# Designing a minibinder against a LeuA allosteric domain protein

The target is the 2-isopropylmalate synthase LeuA allosteric (dimerisation) domain-containing protein from Comamonadaceae.

Target sequence: MSADGGYLGHRLFDAEGGQQGIELRLQGVDGQPQTRRGVGSGPVEAAVAALGLPLRIDSFEQKSLGHGAQAQSLAVIEAAWPGQPGTRFGAALHANTATAAVRAVLSAAARWGESGRKGN

Starting binder: QKLKIKKVERILDGGSKLLVIFDDGEKVTIDVEDDTYSFEAPKEEDRHQLKELVVEVIVKDLKLQQ

Computed backbone of the complex, before any changes:
Amino acid sequence: MSADGGYLGHRLFDAEGGQQGIELRLQGVDGQPQTRRGVGSGPVEAAVAALGLPLRIDSFEQKSLGHGAQAQSLAVIEAAWPGQPGTRFGAALHANTATAAVRAVLSAAARWGESGRKGN
Amino acid sequence: QKLKIKKVERILDGGSKLLVIFDDGEKVTIDVEDDTYSFEAPKEEDRHQLKELVVEVIVKDLKLQQ
């Protein structure tokens, strides 16, 4: 899986109860796009829910790089999997802060299922 | 105990990985696709420092692309 986690796009929406909804478009293993939906307290939590993976976000940090209209947001996500040692990181640059955060979640999640092989 | 970045370089075809070398000789490989980065700490005790250092790594990488 590529470092971008198969990201094709997303759409944020207002869900019931004031929750943040997300519609994620992902490249599937068969090459066909898949759409997944999730809700959460914010874009990161909604993205985790949409992935349907048992990951826990241990930290989320975001920093602005550059100035004015050319500024980029750098989001950094640290995630853990139950039953697997260590954590995995994903980071993403994007002008839109929510997009950077969502893409960072996907980049951290891209290492799902590969940790045993990387340690060899 | 404090990690310091010695070098950041793009490796493999198309620059799909970043190699980060620290002053103590430790190395970390970061997978790269467009503006996304995926990695893990080789040792548990390094993960907090690596989280802090990733910003510097990415800034150095951006300067190399100029």

All structures and outcomes here are computational predictions, judged at the binding interface rather than measured.

## E to M at position 33, D to N at position 35, K to L at position 51

This candidate's predicted affinity comes out far behind that of the starting binder, which remains the working design. Binder M33 removes a like-charge pairing with target D4, and N35 preserves the backbone hydrogen bond to target L93. Binder position 51 moves from target F89 to E61 and V76. Placing leucine against an acid may be costly, but the substitutions cannot be separated.

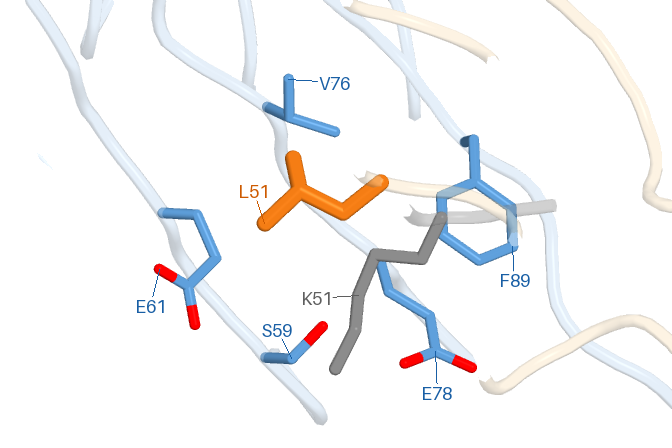
K to L at binder position 51 near target E61, V76 and F89, with the old side chain gray, the new one orange and target residues blue. Dashes in these pictures mark polar contacts in a single prediction; the discussion ignores those that don't recur across predictions.

## T to I at position 36, S to N at position 38, F to Q at position 39

These substitutions appear to impair predicted binding severely, and no reliable complex emerges. All lie on the binder's fourth strand, which pairs with the target's sheet. Originally, T36 touches target D4 and R103, S38 hydrogen-bonds to target S107, and F39 rests on target F89. Crowding the small positions or losing the aromatic ring could be responsible.

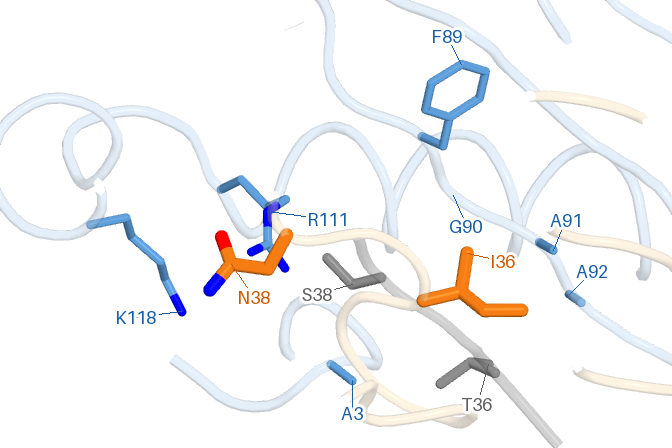
T to I at position 36 and S to N at position 38, laid onto the earlier pose near target A3, A91 and R111.

## D to Y at position 31, V to I at position 59

This candidate is predicted to bind about as well as the working design, which stays. Binder Y31 trades a salt bridge with target R111 for packing against it, while helix position 59 shifts from target L65 to L74. That salt bridge seems replaceable, although opposing effects could cancel.

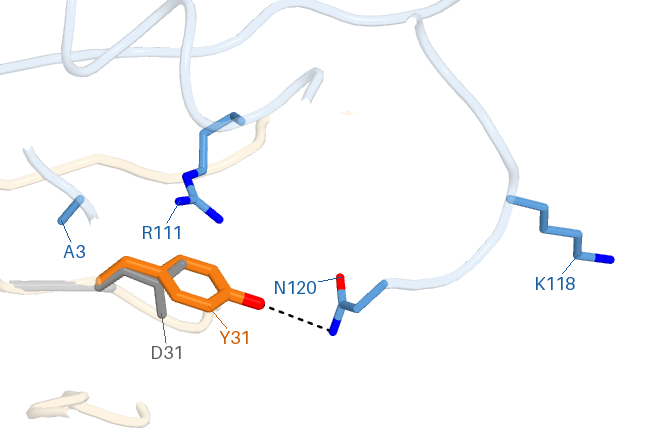
D to Y at position 31, beside target A3 and R111.

## E to K at position 33, S to G at position 38, V to I at position 59

Under these substitutions, predicted affinity holds roughly steady, and none is kept. Binder K33 turns repulsion with target D4 into a salt bridge, and I59 reaches both target L65 and L74. Binder G38, lacking a side chain, gives up serine's packing and its hydrogen bond to target S107. Gains and losses may balance.

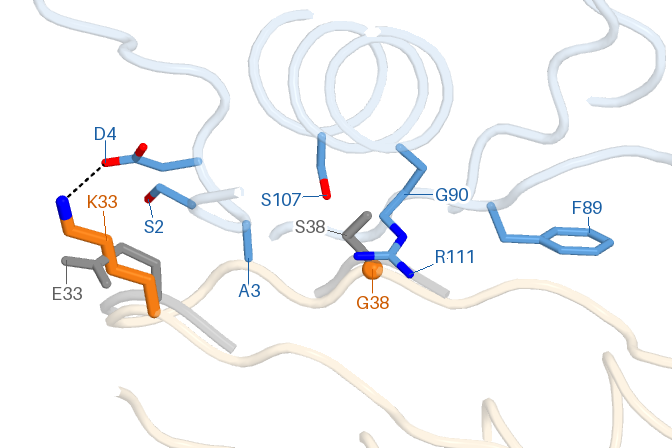
S to G at position 38 and E to K at position 33, with target D4, S107 and R111.

## R to W at position 47, K to Y at position 51

Modelled affinity comes out behind the working design. Binder W47 spreads across the target's sheet, including E61, V76, E78 and F89, but forfeits arginine's salt bridge to E78. Binder Y51 leaves target F89 for E61 and V76. Broader packing may not repay the removal of positive charges beside these acids.

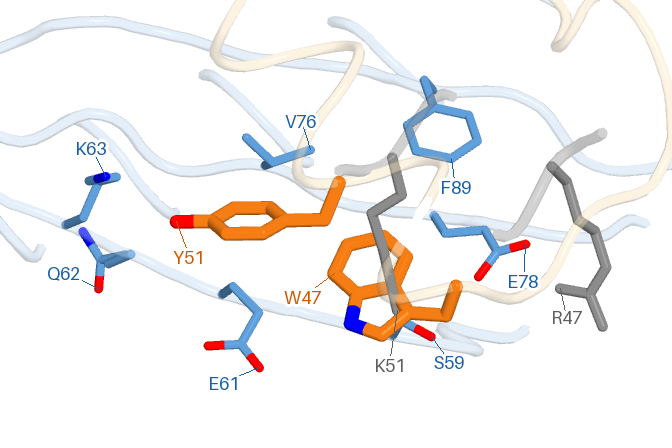
R to W at position 47 and K to Y at position 51 near target E61, E78 and F89, with the old binder laid onto the new pose.

## Y to F at position 37, F to M at position 39

This pair appears to weaken predicted binding greatly. Both binder residues retain their backbone hydrogen bonds, F37 adds packing on target L93, and M39 still touches target F89. Elsewhere, binder E40 loses its salt bridge to target R111. The contacts hardly explain so large a drop, though flexible methionine may replace a flat ring poorly.

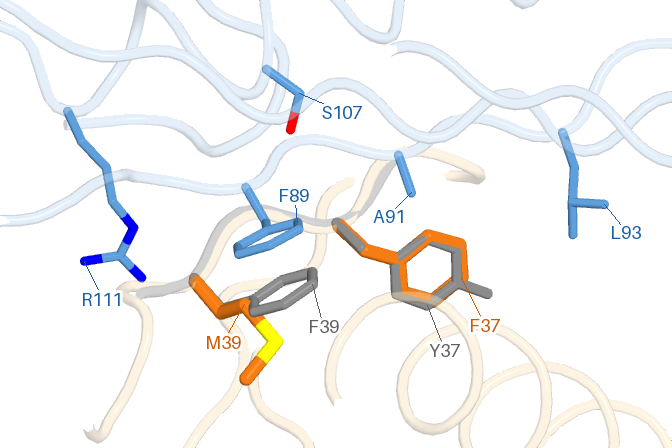
Y to F at position 37 and F to M at position 39, with target F89, A91 and L93.

## D to I at position 35, Y to M at position 37, V to I at position 55

The candidate is predicted to be a far worse binder, with no dependable bound arrangement. In the working design, D35 and Y37 make backbone hydrogen bonds to target L93 and A91, while helix residue V55 touches target K63 and L74. Disturbing strand and helix together may prevent docking.

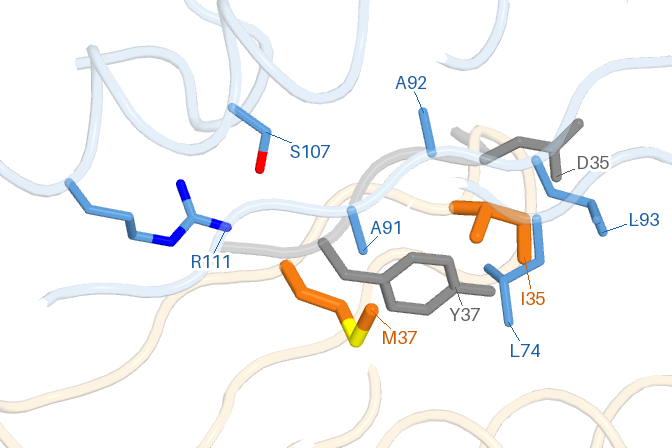
Y to M at position 37 and D to I at position 35, with target A91 and L93.

## F to W at position 39, E to Q at position 40

Under this pair, predicted affinity goes up, and the candidate becomes the working design. Binder W39 keeps the backbone bond to target F89, and its larger ring packs on A91 as well as F89. Binder Q40 surrenders salt bridges to target R88 and R111 but still lies against R88. In the binder's helix, H48 gains a hydrogen bond to target E78, and E44 engages target G86 and T87. Fuller hydrophobic coverage plausibly outweighs the lost charge pairs.

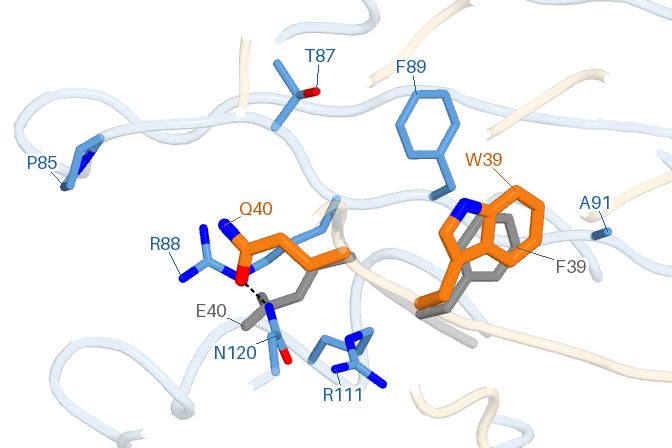
E to Q at position 40 and F to W at position 39, with target R88, F89, A91 and R111.

## T to V at position 36, I to D at position 58, L to E at position 62

Predicted affinity falls far behind the working design, and the binder finds no convincing placement. Binder T36 was only grazing the target, whereas I58 and L62 packed on target L74 and L93, respectively. Burying carboxylates against leucines strips away their water without supplying partners, making the acids the likelier cause.

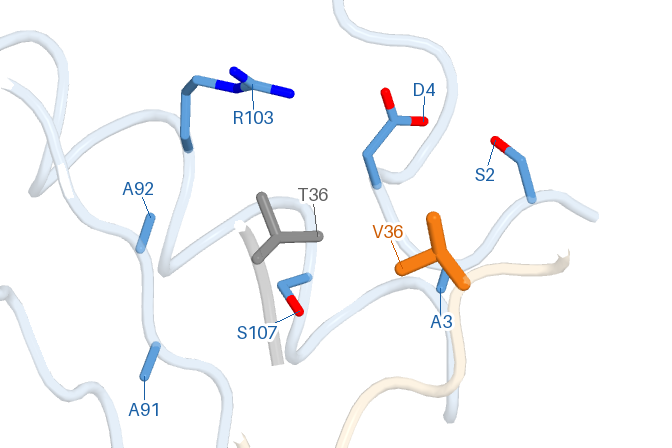
T to V at position 36, laid onto the earlier pose near target D4, A92 and R103.

## E to K at position 33, Q to M at position 40, R to Y at position 47

These substitutions appear to leave predicted binding about the same, and are not retained. Binder K33 forms a salt bridge with target D4, and M40 packs on target R88 and R111. Binder Y47 replaces the salt bridge to target E78 with a hydrogen bond, suggesting that a neutral donor can also serve this acid.

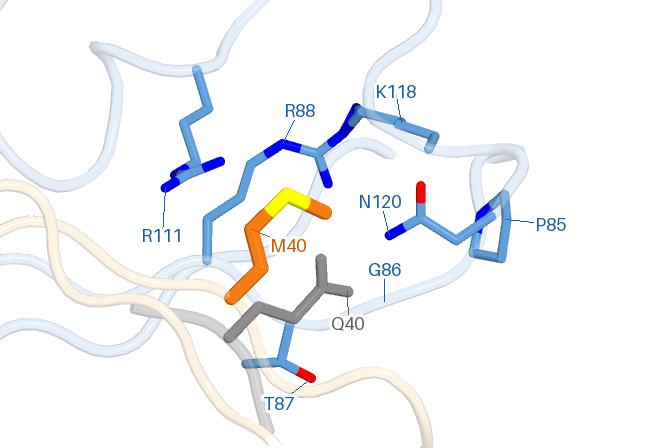
Q to M at position 40, beside target R88 and R111.

## W to F at position 39, V to I at position 55

Against this target, the candidate is modelled as a much worse binder than the working design. Binder F39 no longer reaches target A91, and the contacts that binder E44 and H48 gained alongside tryptophan disappear. Binder I55 presses on target K63, which valine only brushed. Either the smaller ring or the bulkier helix residue could shift the helix.

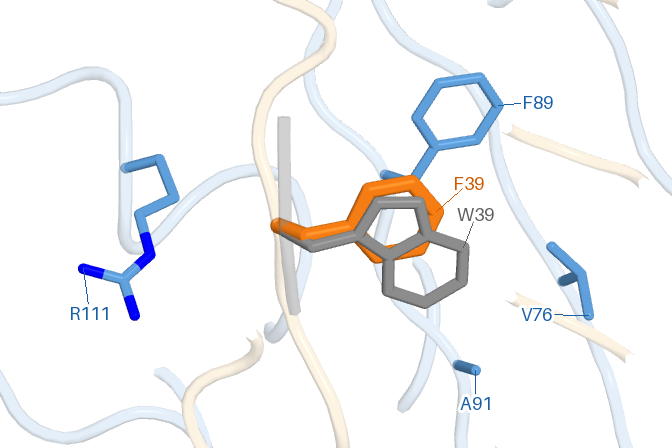
W to F at position 39, with target V76, F89 and A91.

## K to H at position 27, W to Y at position 39, V to Q at position 59

Here expected affinity goes down sharply. Binder position 27 has no consistent target contact either way, and Q59 puts a polar amide against target L65. Binder Y39 touches target F89 but not A91, and the same E44 and H48 contacts vanish. The repetition suggests that tryptophan helps seat the helix.

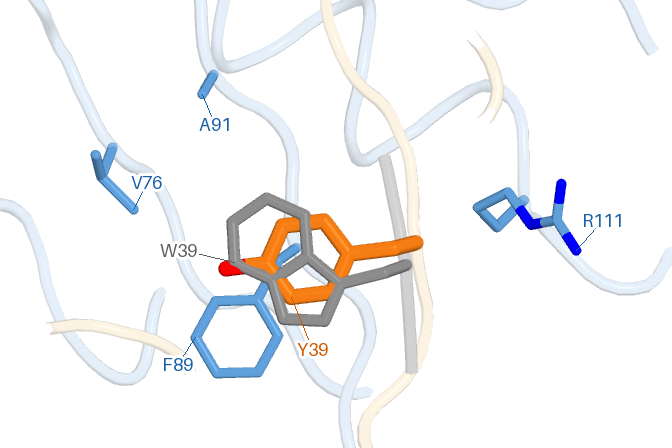
W to Y at position 39, with target V76, F89 and A91.

## E to K at position 33, D to N at position 35

Predicted affinity comes out about even, so the working design is unchanged. Binder K33 again pairs with target D4, and N35 adds packing on target L93 while keeping its backbone bond. An attractive charge pair need not bring a net benefit, perhaps because water competes for it.

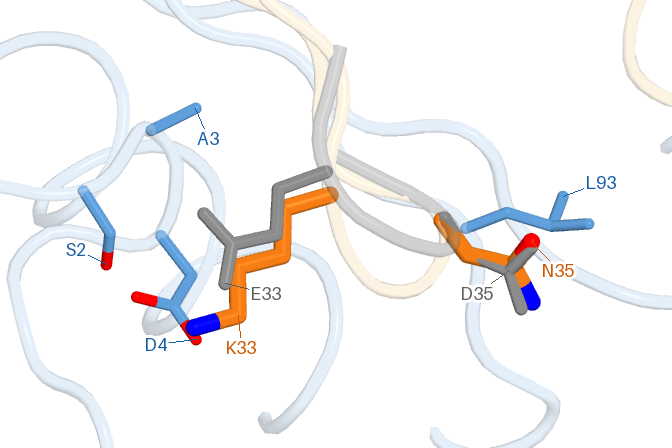
E to K at position 33 and D to N at position 35, with target D4 and L93.

## K to E at position 27, D to N at position 35, L to M at position 62

These substitutions appear to improve predicted binding, and all enter the working design. Binder L62 touched only target L93, while the longer, flexible M62 also reaches L65 and Q72. Binder N35 retains its backbone bond, and neighbouring D34 gains a salt bridge to target R103. Binder E27 makes no lasting contact. Methionine's reach is a plausible explanation, although it is not tested alone.

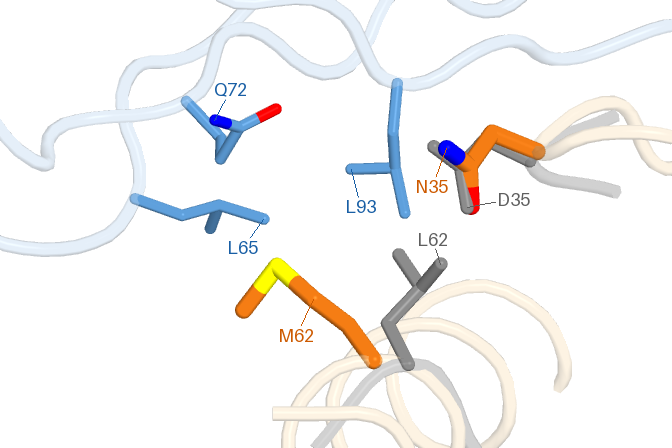
L to M at position 62 and D to N at position 35, with target L65, Q72 and L93.

## T to V at position 36, W to F at position 39, M to I at position 62

This candidate is predicted to bind worse than the working design. Binder V36 adds target S107 to its packing on R103, but binder D34 loses its bonds to R103. Binder F39 gives up target A91, and I62 gives up target L65 and Q72. Both hydrophobic contact patches shrink, which probably contributes.

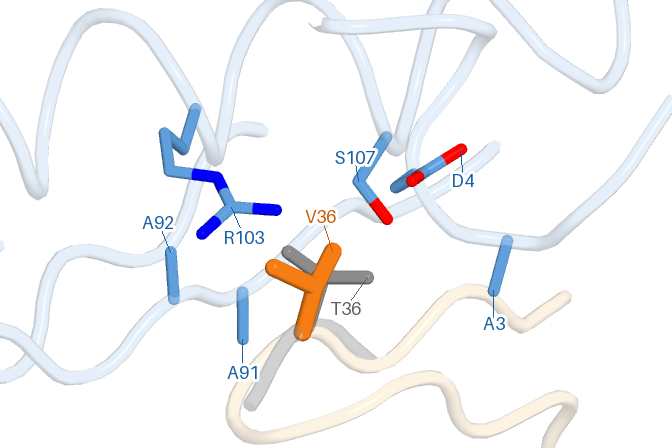
T to V at position 36, with target R103 and S107.

## Y to F at position 37, S to A at position 38, H to G at position 48

Under these substitutions, computed affinity goes down. Binder F37 adds packing on target A91 and L93, but A38 loses contact with target R111. Binder G48 removes the hydrogen bond to target E78, and glycine may also destabilise the helix.

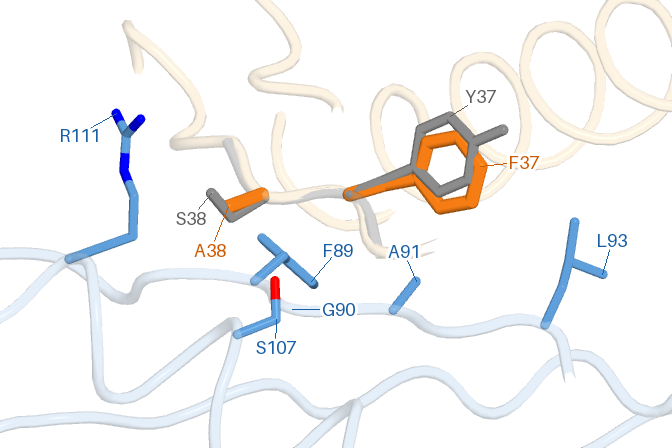
Y to F at position 37 and S to A at position 38, with target A91, L93 and R111.

## D to P at position 31, T to V at position 36, R to S at position 47

Predicted affinity comes out far behind the working design. Binder P31 and S47 lose salt bridges to target R111 and E78, respectively, while V36 still packs on target R103. Unlike the tyrosines tried at positions 31 and 47, these residues supply little replacement contact. Proline may also distort the binder's third strand.

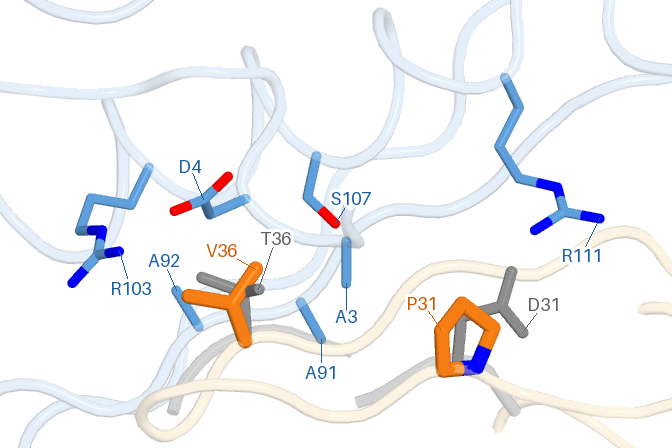
T to V at position 36 and D to P at position 31, with target R103 and R111.

## What this target wants from a binder

The best design overall carries K to E at position 27, D to N at position 35, F to W at position 39, E to Q at position 40 and L to M at position 62. It is predicted to bind better than the starting binder.

Final binder: QKLKIKKVERILDGGSKLLVIFDDGEEVTIDVEDNTYSWQAPKEEDRHQLKELVVEVIVKDMKLQQ

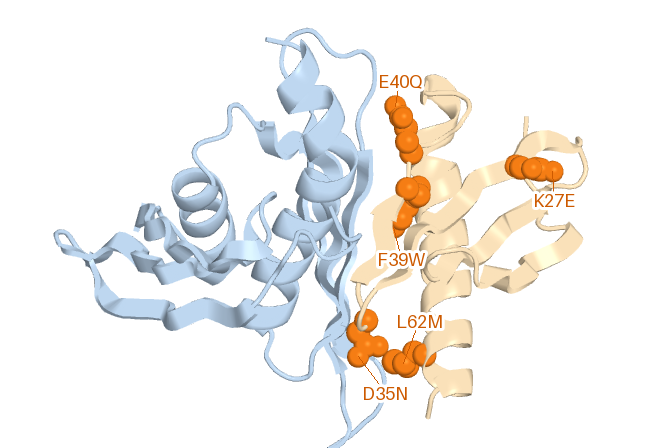
The whole final complex, with the target pale blue, the binder pale orange and side chains that differ from the start as orange spheres.

The predictions favor a binder that extends the target's sheet, with backbone hydrogen bonds from positions 35, 37 and 39 to target L93, A91 and F89. Tryptophan is preferred at 39, covering F89 and A91. Every candidate that removes it fares worse, though always alongside other substitutions. The best design also retains T36, Y37 and a small residue at 38.

On the binder's helix, the predictions favor hydrophobic V55, I58, V59 and M62 against the target's leucines 65, 74 and 93. Positive charges or hydrogen-bond donors at binder positions 47, 48 and 51 suit target E78 and E61. Binder positions 31, 33 and 40 seem more permissive, and reversing the charge at 33 brings no clear gain.

The combinations to avoid, on these predictions, put acids on the leucine patch, remove polar partners for the target's glutamates, introduce proline or glycine at positions 31 and 48 respectively, or replace the aromatic rings on the pairing strand.